Client: Here are the two sequences.

The target, an L27 domain-containing protein from Streptomycetaceae: MADHFEHLLLAHDLIARTERAVKRVAHLAVDTGVTFSVDDIVDAVERELPAGYAAPTTGTVTRRDVITQMAQDILSGAMYTGT

The starting design, a 94-residue minibinder: MSAREQVERKLAEERAFLARLEAVLATASPANRAQLARMVEGFRRNLGEFERSFAEFAASEYDPDFDIRVAKNAFIVENQRDRYEEILARILRQ

Predicted starting complex, target first:
């Protein structure tokens, strides 16, 4: 079982992956003129995750739920503001 | 390197960046002083939140909501440093 600090590093890595996906999907949307959704971002993240990638989840919160919230925070700017 | 050591190294790197910002402010020209002061204050505030949440994390049991919150704080500080590095490069070129 991954230790407490390993879970923190995984959460940080997942945020970074989600930010990269947001940038990639948004760039493609500008290039093609097609709008995108949060689901497009989450799909892109999940497509690129290594097999067996763990995520910080609880019993009722899925990995997809976690990525969705991270993507929403990135898009809203909450991931870049203090507090 | 252990996961704990990796996180502590990340924190040390951000502390070092704050010290660098403070040093640049201390000798800043009048034209740059207000901007650098705002940068120091903003970075100190976000680093303080990362430090505080990490201390609580290090003392707590596994809680994924808490892990995500600390990771978010670390991400905020990292992105702030990246933006500020570009600004510092411009200022120091002058």

Where do they meet?

Consultant: The site is mostly helical. It includes the target's stretch from H4 to E19, a loop around P56, and residues from V66 to Y80. The binder's first two helices meet the target around F5, L8 and L9, a binder loop passes target H4 and H7, and the third helix reaches across to target M79 and Y80. Every structure and every change in binding here is a computed prediction, not a measurement.

Client: The first mutant is F57Y, in the binder's second helix. F57 touches target H4, F5 and L8, and its backbone hydrogen-bonds to H4.

Consultant: Predicted affinity is essentially unchanged. Tyrosine keeps those contacts and adds a hydrogen bond to the backbone of H4, which brings no clear benefit here. The starting design remains the current lead.

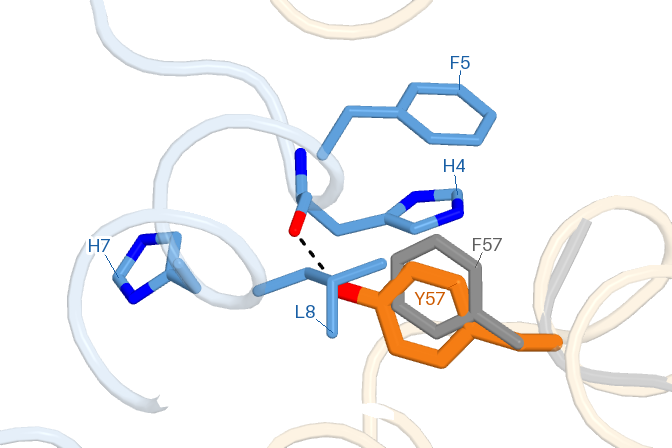
F57Y beside target H4, F5, H7 and L8, with the old side chain gray, the new one orange and the target's residues blue. Dashes in these pictures mark polar contacts in a single prediction; the description keeps to bonds found in a majority of the models.

Client: What about I76F? That isoleucine, in the third helix, rests against target M79.

Consultant: Predicted affinity is much lower. The phenylalanine reaches target Y80 and T81 as well as M79, but touching more residues need not mean fitting better. A broad, rigid ring may be hard to accommodate here.

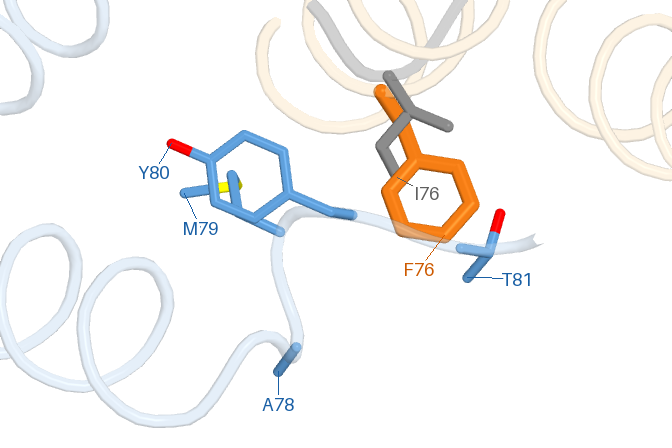
I76F with target A78, M79, Y80 and T81.

Client: Near the start of that helix, binder D67 lies against target H7. How does D67V fare?

Consultant: It has higher predicted affinity and becomes the current lead. Valine keeps H7 and adds target P56. Burying a carboxylate means stripping away its water, so a nonpolar side chain probably sits more comfortably between those two rings.

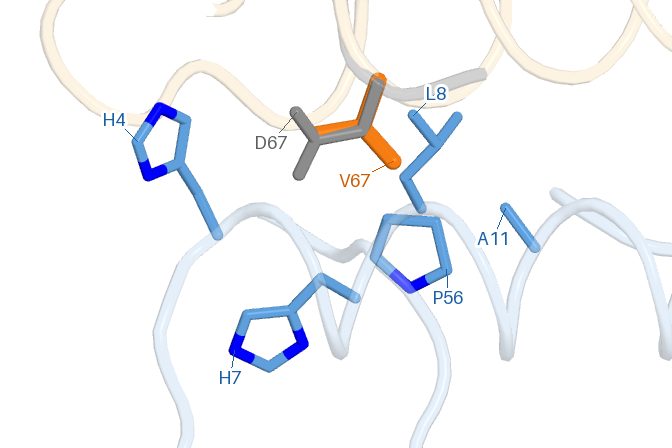
D67V among target H4, H7, L8, A11 and P56.

Client: With V67 in place, consider E61P. The glutamate is in the binder's loop and has no lasting contact with the target.

Consultant: Predicted affinity hardly moves. Proline touches target H4, but binder F57 loses its backbone hydrogen bond to that histidine, and binder A58 leaves target F5. The gain and losses may cancel, and the edit is not kept.

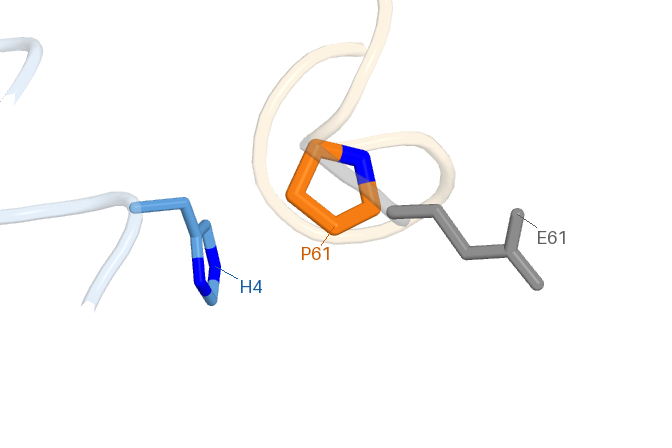
E61P next to target H4.

Client: Binder F75, in the third helix, contacts target I15, E19, M79 and Y80. What does F75I do?

Consultant: It lowers predicted affinity. Isoleucine touches target H12, I15 and M79 but misses E19 and Y80, and binder V67, I68 and I76 each lose a contact. New hydrogen bonds from binder N46 and N79 don't make up for it. The aromatic ring seems to span this patch in a way the smaller, branched side chain cannot.

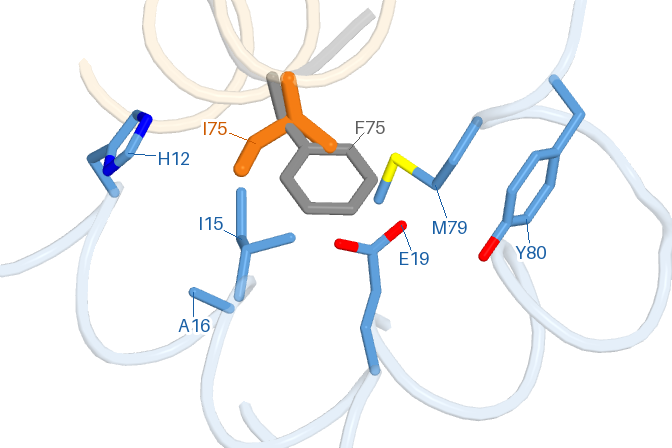
F75I with target H12, I15, A16, E19, M79 and Y80.

Client: Back in the binder's loop, Y62 leans on target H4 and H7. And Y62P?

Consultant: Predicted affinity is about level with the current lead's, so Y62 stays. Proline retains H4 and gives up H7, which suggests the ring's contact with H7 contributes little in this design.

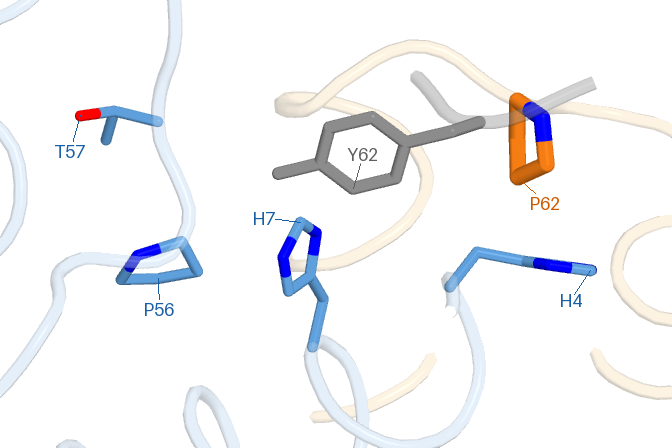
Y62P near target H4, H7, P56 and T57.

Client: K10T is in the binder's first helix, where the lysine just grazes target H12.

Consultant: There is no real change in predicted affinity. Threonine makes no persistent target contact, and binder Q6 and I76 lose touch with target L9 and Y80, respectively. Lysine's glancing contact appears dispensable.

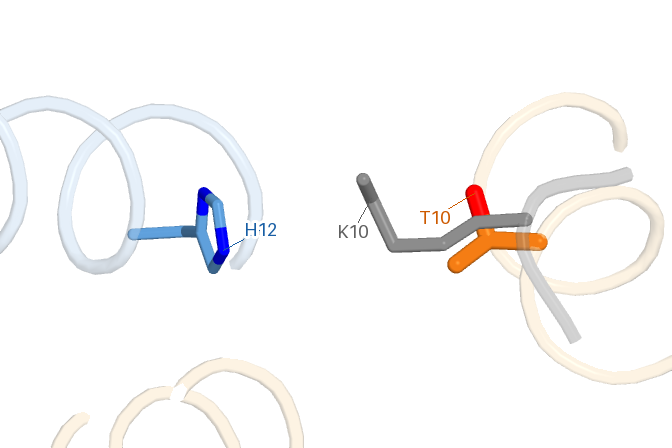
K10T alongside target H12.

Client: How about F57L? The phenylalanine still has its backbone hydrogen bond to target H4 and its contacts with H4, F5 and L8.

Consultant: Predicted affinity stays about the same. Leucine keeps everything but F5. Elsewhere, binder Y62 gains a hydrogen bond to target H7, while binder V67 slips off target P56. An aliphatic side chain evidently serves about as well as phenylalanine, and the current lead stands.

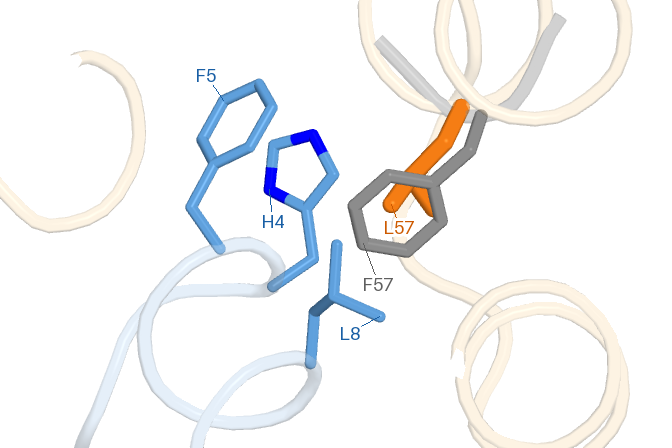
F57L with target H4, F5 and L8.

Client: Binder Q6, in the first helix, sits against target L9. What happens with Q6R?

Consultant: The edit leaves predicted affinity much as it was. Arginine also touches L9, though binder A3 no longer does. Both side chains have a hydrocarbon stem that could meet a leucine, so the tip may matter little.

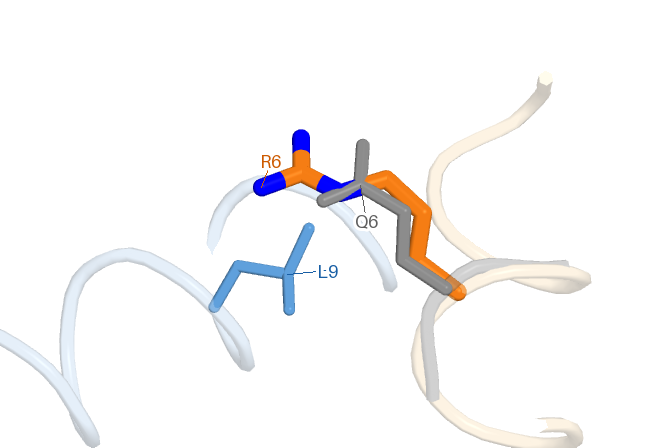
Q6R beside target L9.

Client: Now F57Y on the design carrying V67. As before, F57 contacts target H4, F5 and L8, with a backbone hydrogen bond to H4.

Consultant: This time predicted affinity is higher, and F57Y/D67V becomes the current lead. Tyrosine gives up F5 and L8, keeps its hold on H4 and adds the hydrogen bond to that residue's backbone. The binder's Y62 trades its contact with H4 for a backbone hydrogen bond to it, V7 gains target F5, and V67 gains target A11, while A3 and A58 each lose a contact. Since the same edit was neutral with D67, the benefit probably depends on how the whole region settles with valine present.

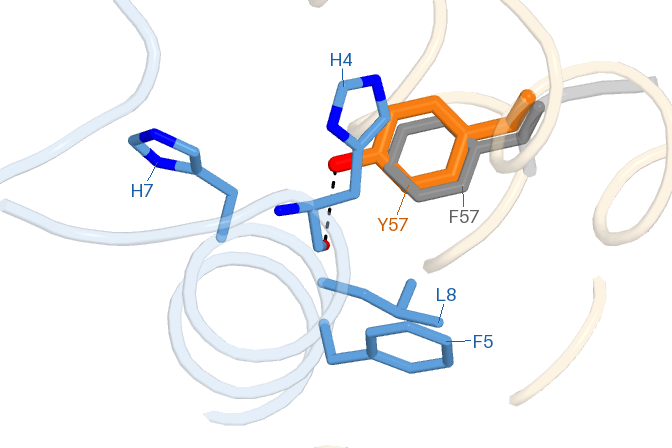
F57Y in the V67 design, with target H4, F5, H7 and L8.

Client: From that lead, take Q6T. The binder's glutamine still touches target L9.

Consultant: Predicted affinity holds steady. Threonine meets L9 too. With glutamine, arginine and threonine all performing alike, the position seems tolerant of both length and charge.

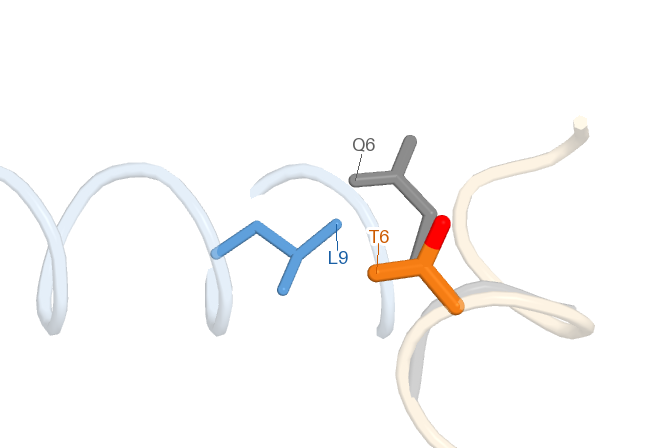
Q6T beside target L9.

Client: And K10N, replacing the binder lysine that brushes target H12?

Consultant: No appreciable shift in predicted affinity. Like threonine, asparagine has no stable contact with the target, which supports the idea that this position is peripheral.

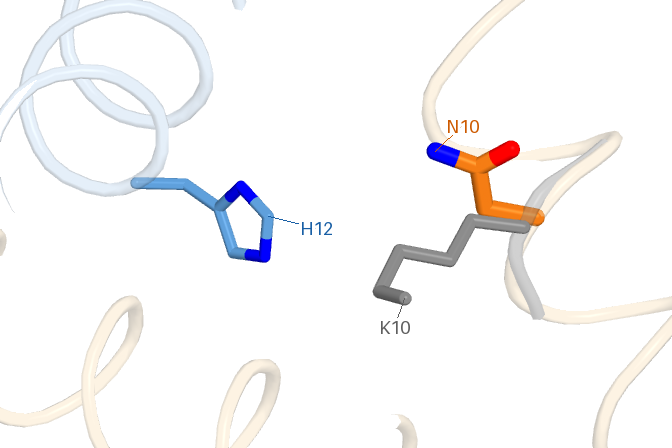
K10N alongside target H12.

Client: In the binder's second helix, F54 lies against target F5 and L8. What comes of F54Q?

Consultant: Predicted affinity is comparable, so F54 stays. Glutamine only skims those two residues. Losing an aromatic contact with a nonpolar patch would often be costly, and the contacts don't explain why it isn't here.

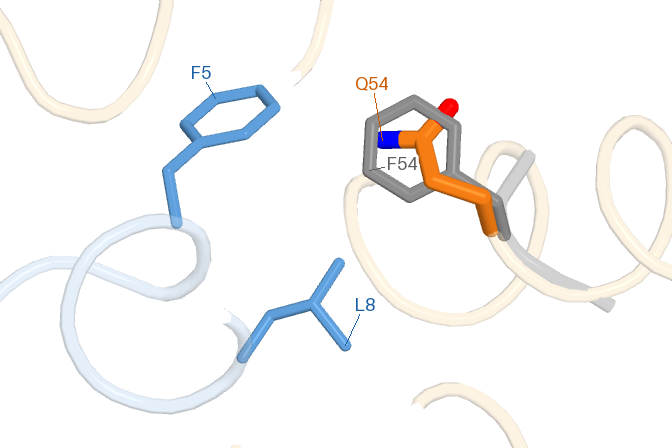
F54Q with target F5 and L8.

Client: R83W is farther along the binder's third helix, where arginine has no regular partner on the target.

Consultant: That makes little difference to predicted affinity. Tryptophan finds no partner either, although binder K72 gains a hydrogen bond to the backbone of target A78. A large nonpolar side chain presumably has little to offer unless it reaches the target.

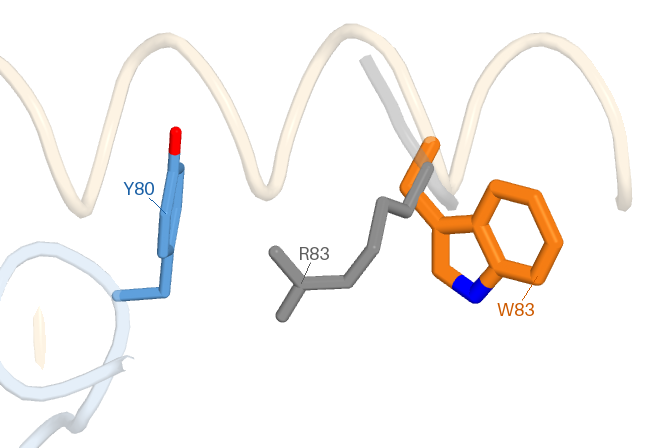
R83W and target Y80.

Client: Binder R4, early in the first helix, touches target F5. What about R4L?

Consultant: Predicted affinity drops. Leucine still touches F5, and binder Y62 picks up contacts with target H4 and F5. However, the backbones of binder Y57, S60 and Y62 all lose their hydrogen bonds to H4. Disturbing that network is the likely cost, though how arginine supports it is unclear.

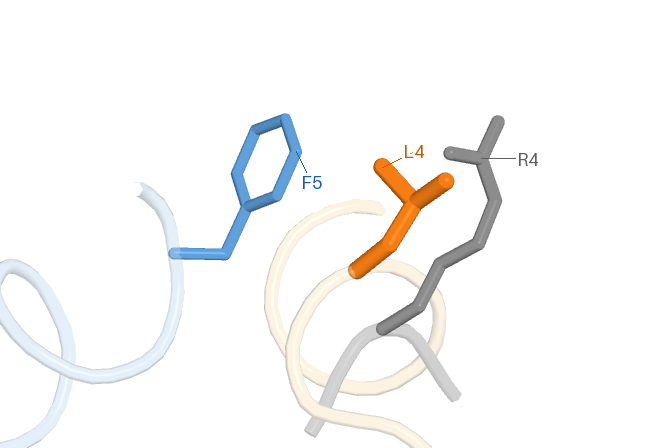
R4L against target F5.

Client: Next is Y62H. In the current lead, binder Y62 contacts target H7, and its backbone hydrogen-bonds to target H4.

Consultant: This mutant has lower predicted affinity. Histidine touches both H4 and H7, but the backbone hydrogen bond is gone. Binder P64 also loses target P56, and binder V67 loses target A11. The loop may be sitting differently. That would fit the neutral Y62P, made in a design that had no such bond to lose.

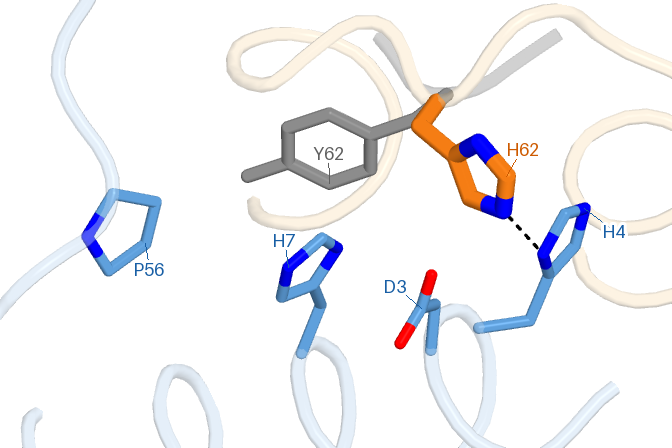
Y62H near target D3, H4, H7 and P56.

Client: Binder V67 now touches target H7, L8, A11 and P56. How does V67A compare?

Consultant: Its predicted affinity is lower. Alanine loses H7 and P56 and only just reaches L8 and A11, while binder E78 gains a contact with target H12. Taken with the aspartate result, this suggests the pocket needs a side chain that is both nonpolar and large enough to fill it.

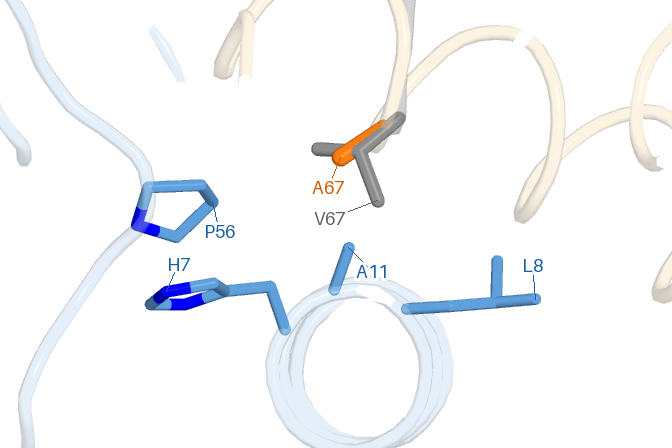
V67A among target H7, L8, A11 and P56.

Client: In the binder's first helix, V7 nestles against target F5, L8 and L9. What does V7Y give?

Consultant: Predicted affinity falls. Tyrosine keeps L8 and L9 and hydrogen-bonds to target H12, but loses F5. Several other binder residues gain contacts, yet Y62 loses its backbone bond to target H4, and V67 loses target A11. The larger ring may nudge the binder out of its favored position.

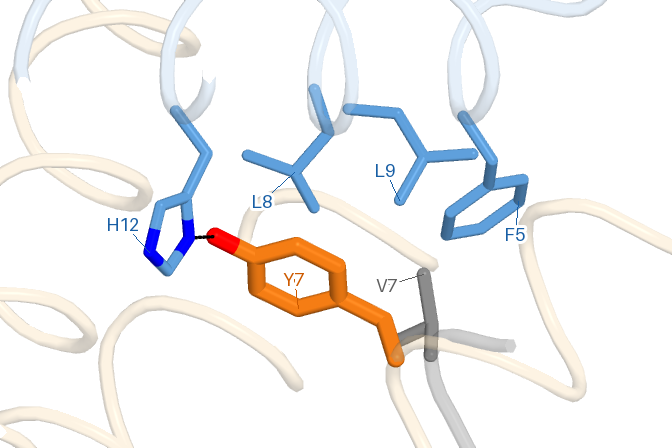
V7Y with target F5, L8, L9 and H12.

Client: Binder I76 contacts target M79 and Y80 in the current lead. And I76K?

Consultant: Predicted affinity is roughly unchanged, and the edit is not kept. Lysine retains both contacts, and binder R83 gains a hydrogen bond to target T81. A flexible chain can plausibly lay its carbons on this surface and leave its charge in water, which suggests phenylalanine's problem was its shape.

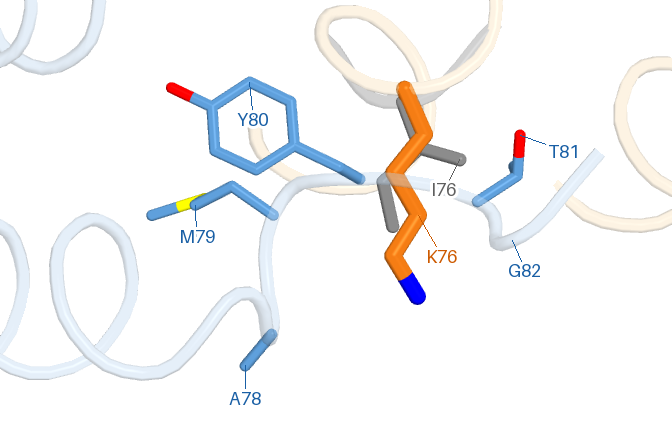
I76K with target A78, M79, Y80, T81 and G82.

Client: Which design comes out best overall?

Consultant: The one carrying F57Y/D67V. Its predicted affinity is much higher than the starting design's, and its interface is modelled with confidence.

Its sequence: MSAREQVERKLAEERAFLARLEAVLATASPANRAQLARMVEGFRRNLGEFERSFAEYAASEYDPDFVIRVAKNAFIVENQRDRYEEILARILRQ

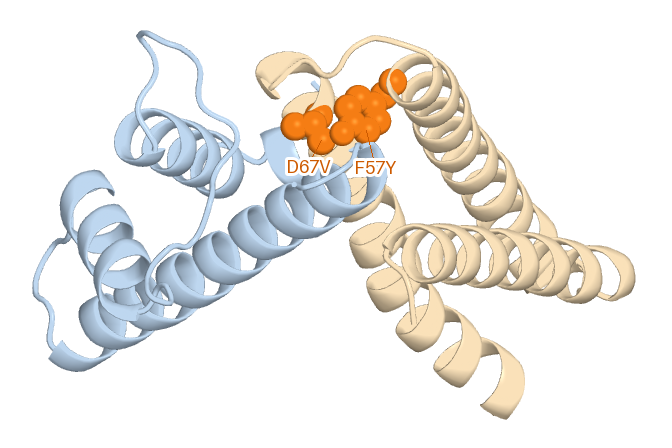
The whole final complex, with the target pale blue, the binder pale orange and the side chains that differ from the start as orange spheres.

Client: So what does this target want from a binder?

Consultant: The predictions favor well-fitted nonpolar side chains at three binder positions. Valine at 67 fills the space among target H7, L8, A11 and P56, where aspartate and alanine do less well. Phenylalanine at 75 spans target I15, E19, M79 and Y80. A compact valine at 7 suits target F5, L8 and L9.

They also favor hydrogen bonds around target H4, made by the binder's backbone at 57, 60 and 62. Tyrosine at 57 adds another and helps when V67 is present. Keeping binder R4 and Y62 appears to preserve that arrangement.

Binder positions 6, 10, 54, 61 and 83 tolerate the edits tried, and 76 accepts isoleucine or lysine. What the predictions disfavor is an aromatic ring at 7 or, above all, at 76, a smaller side chain at 67 or 75, and edits that gain contacts while loosening the hydrogen-bond network at target H4.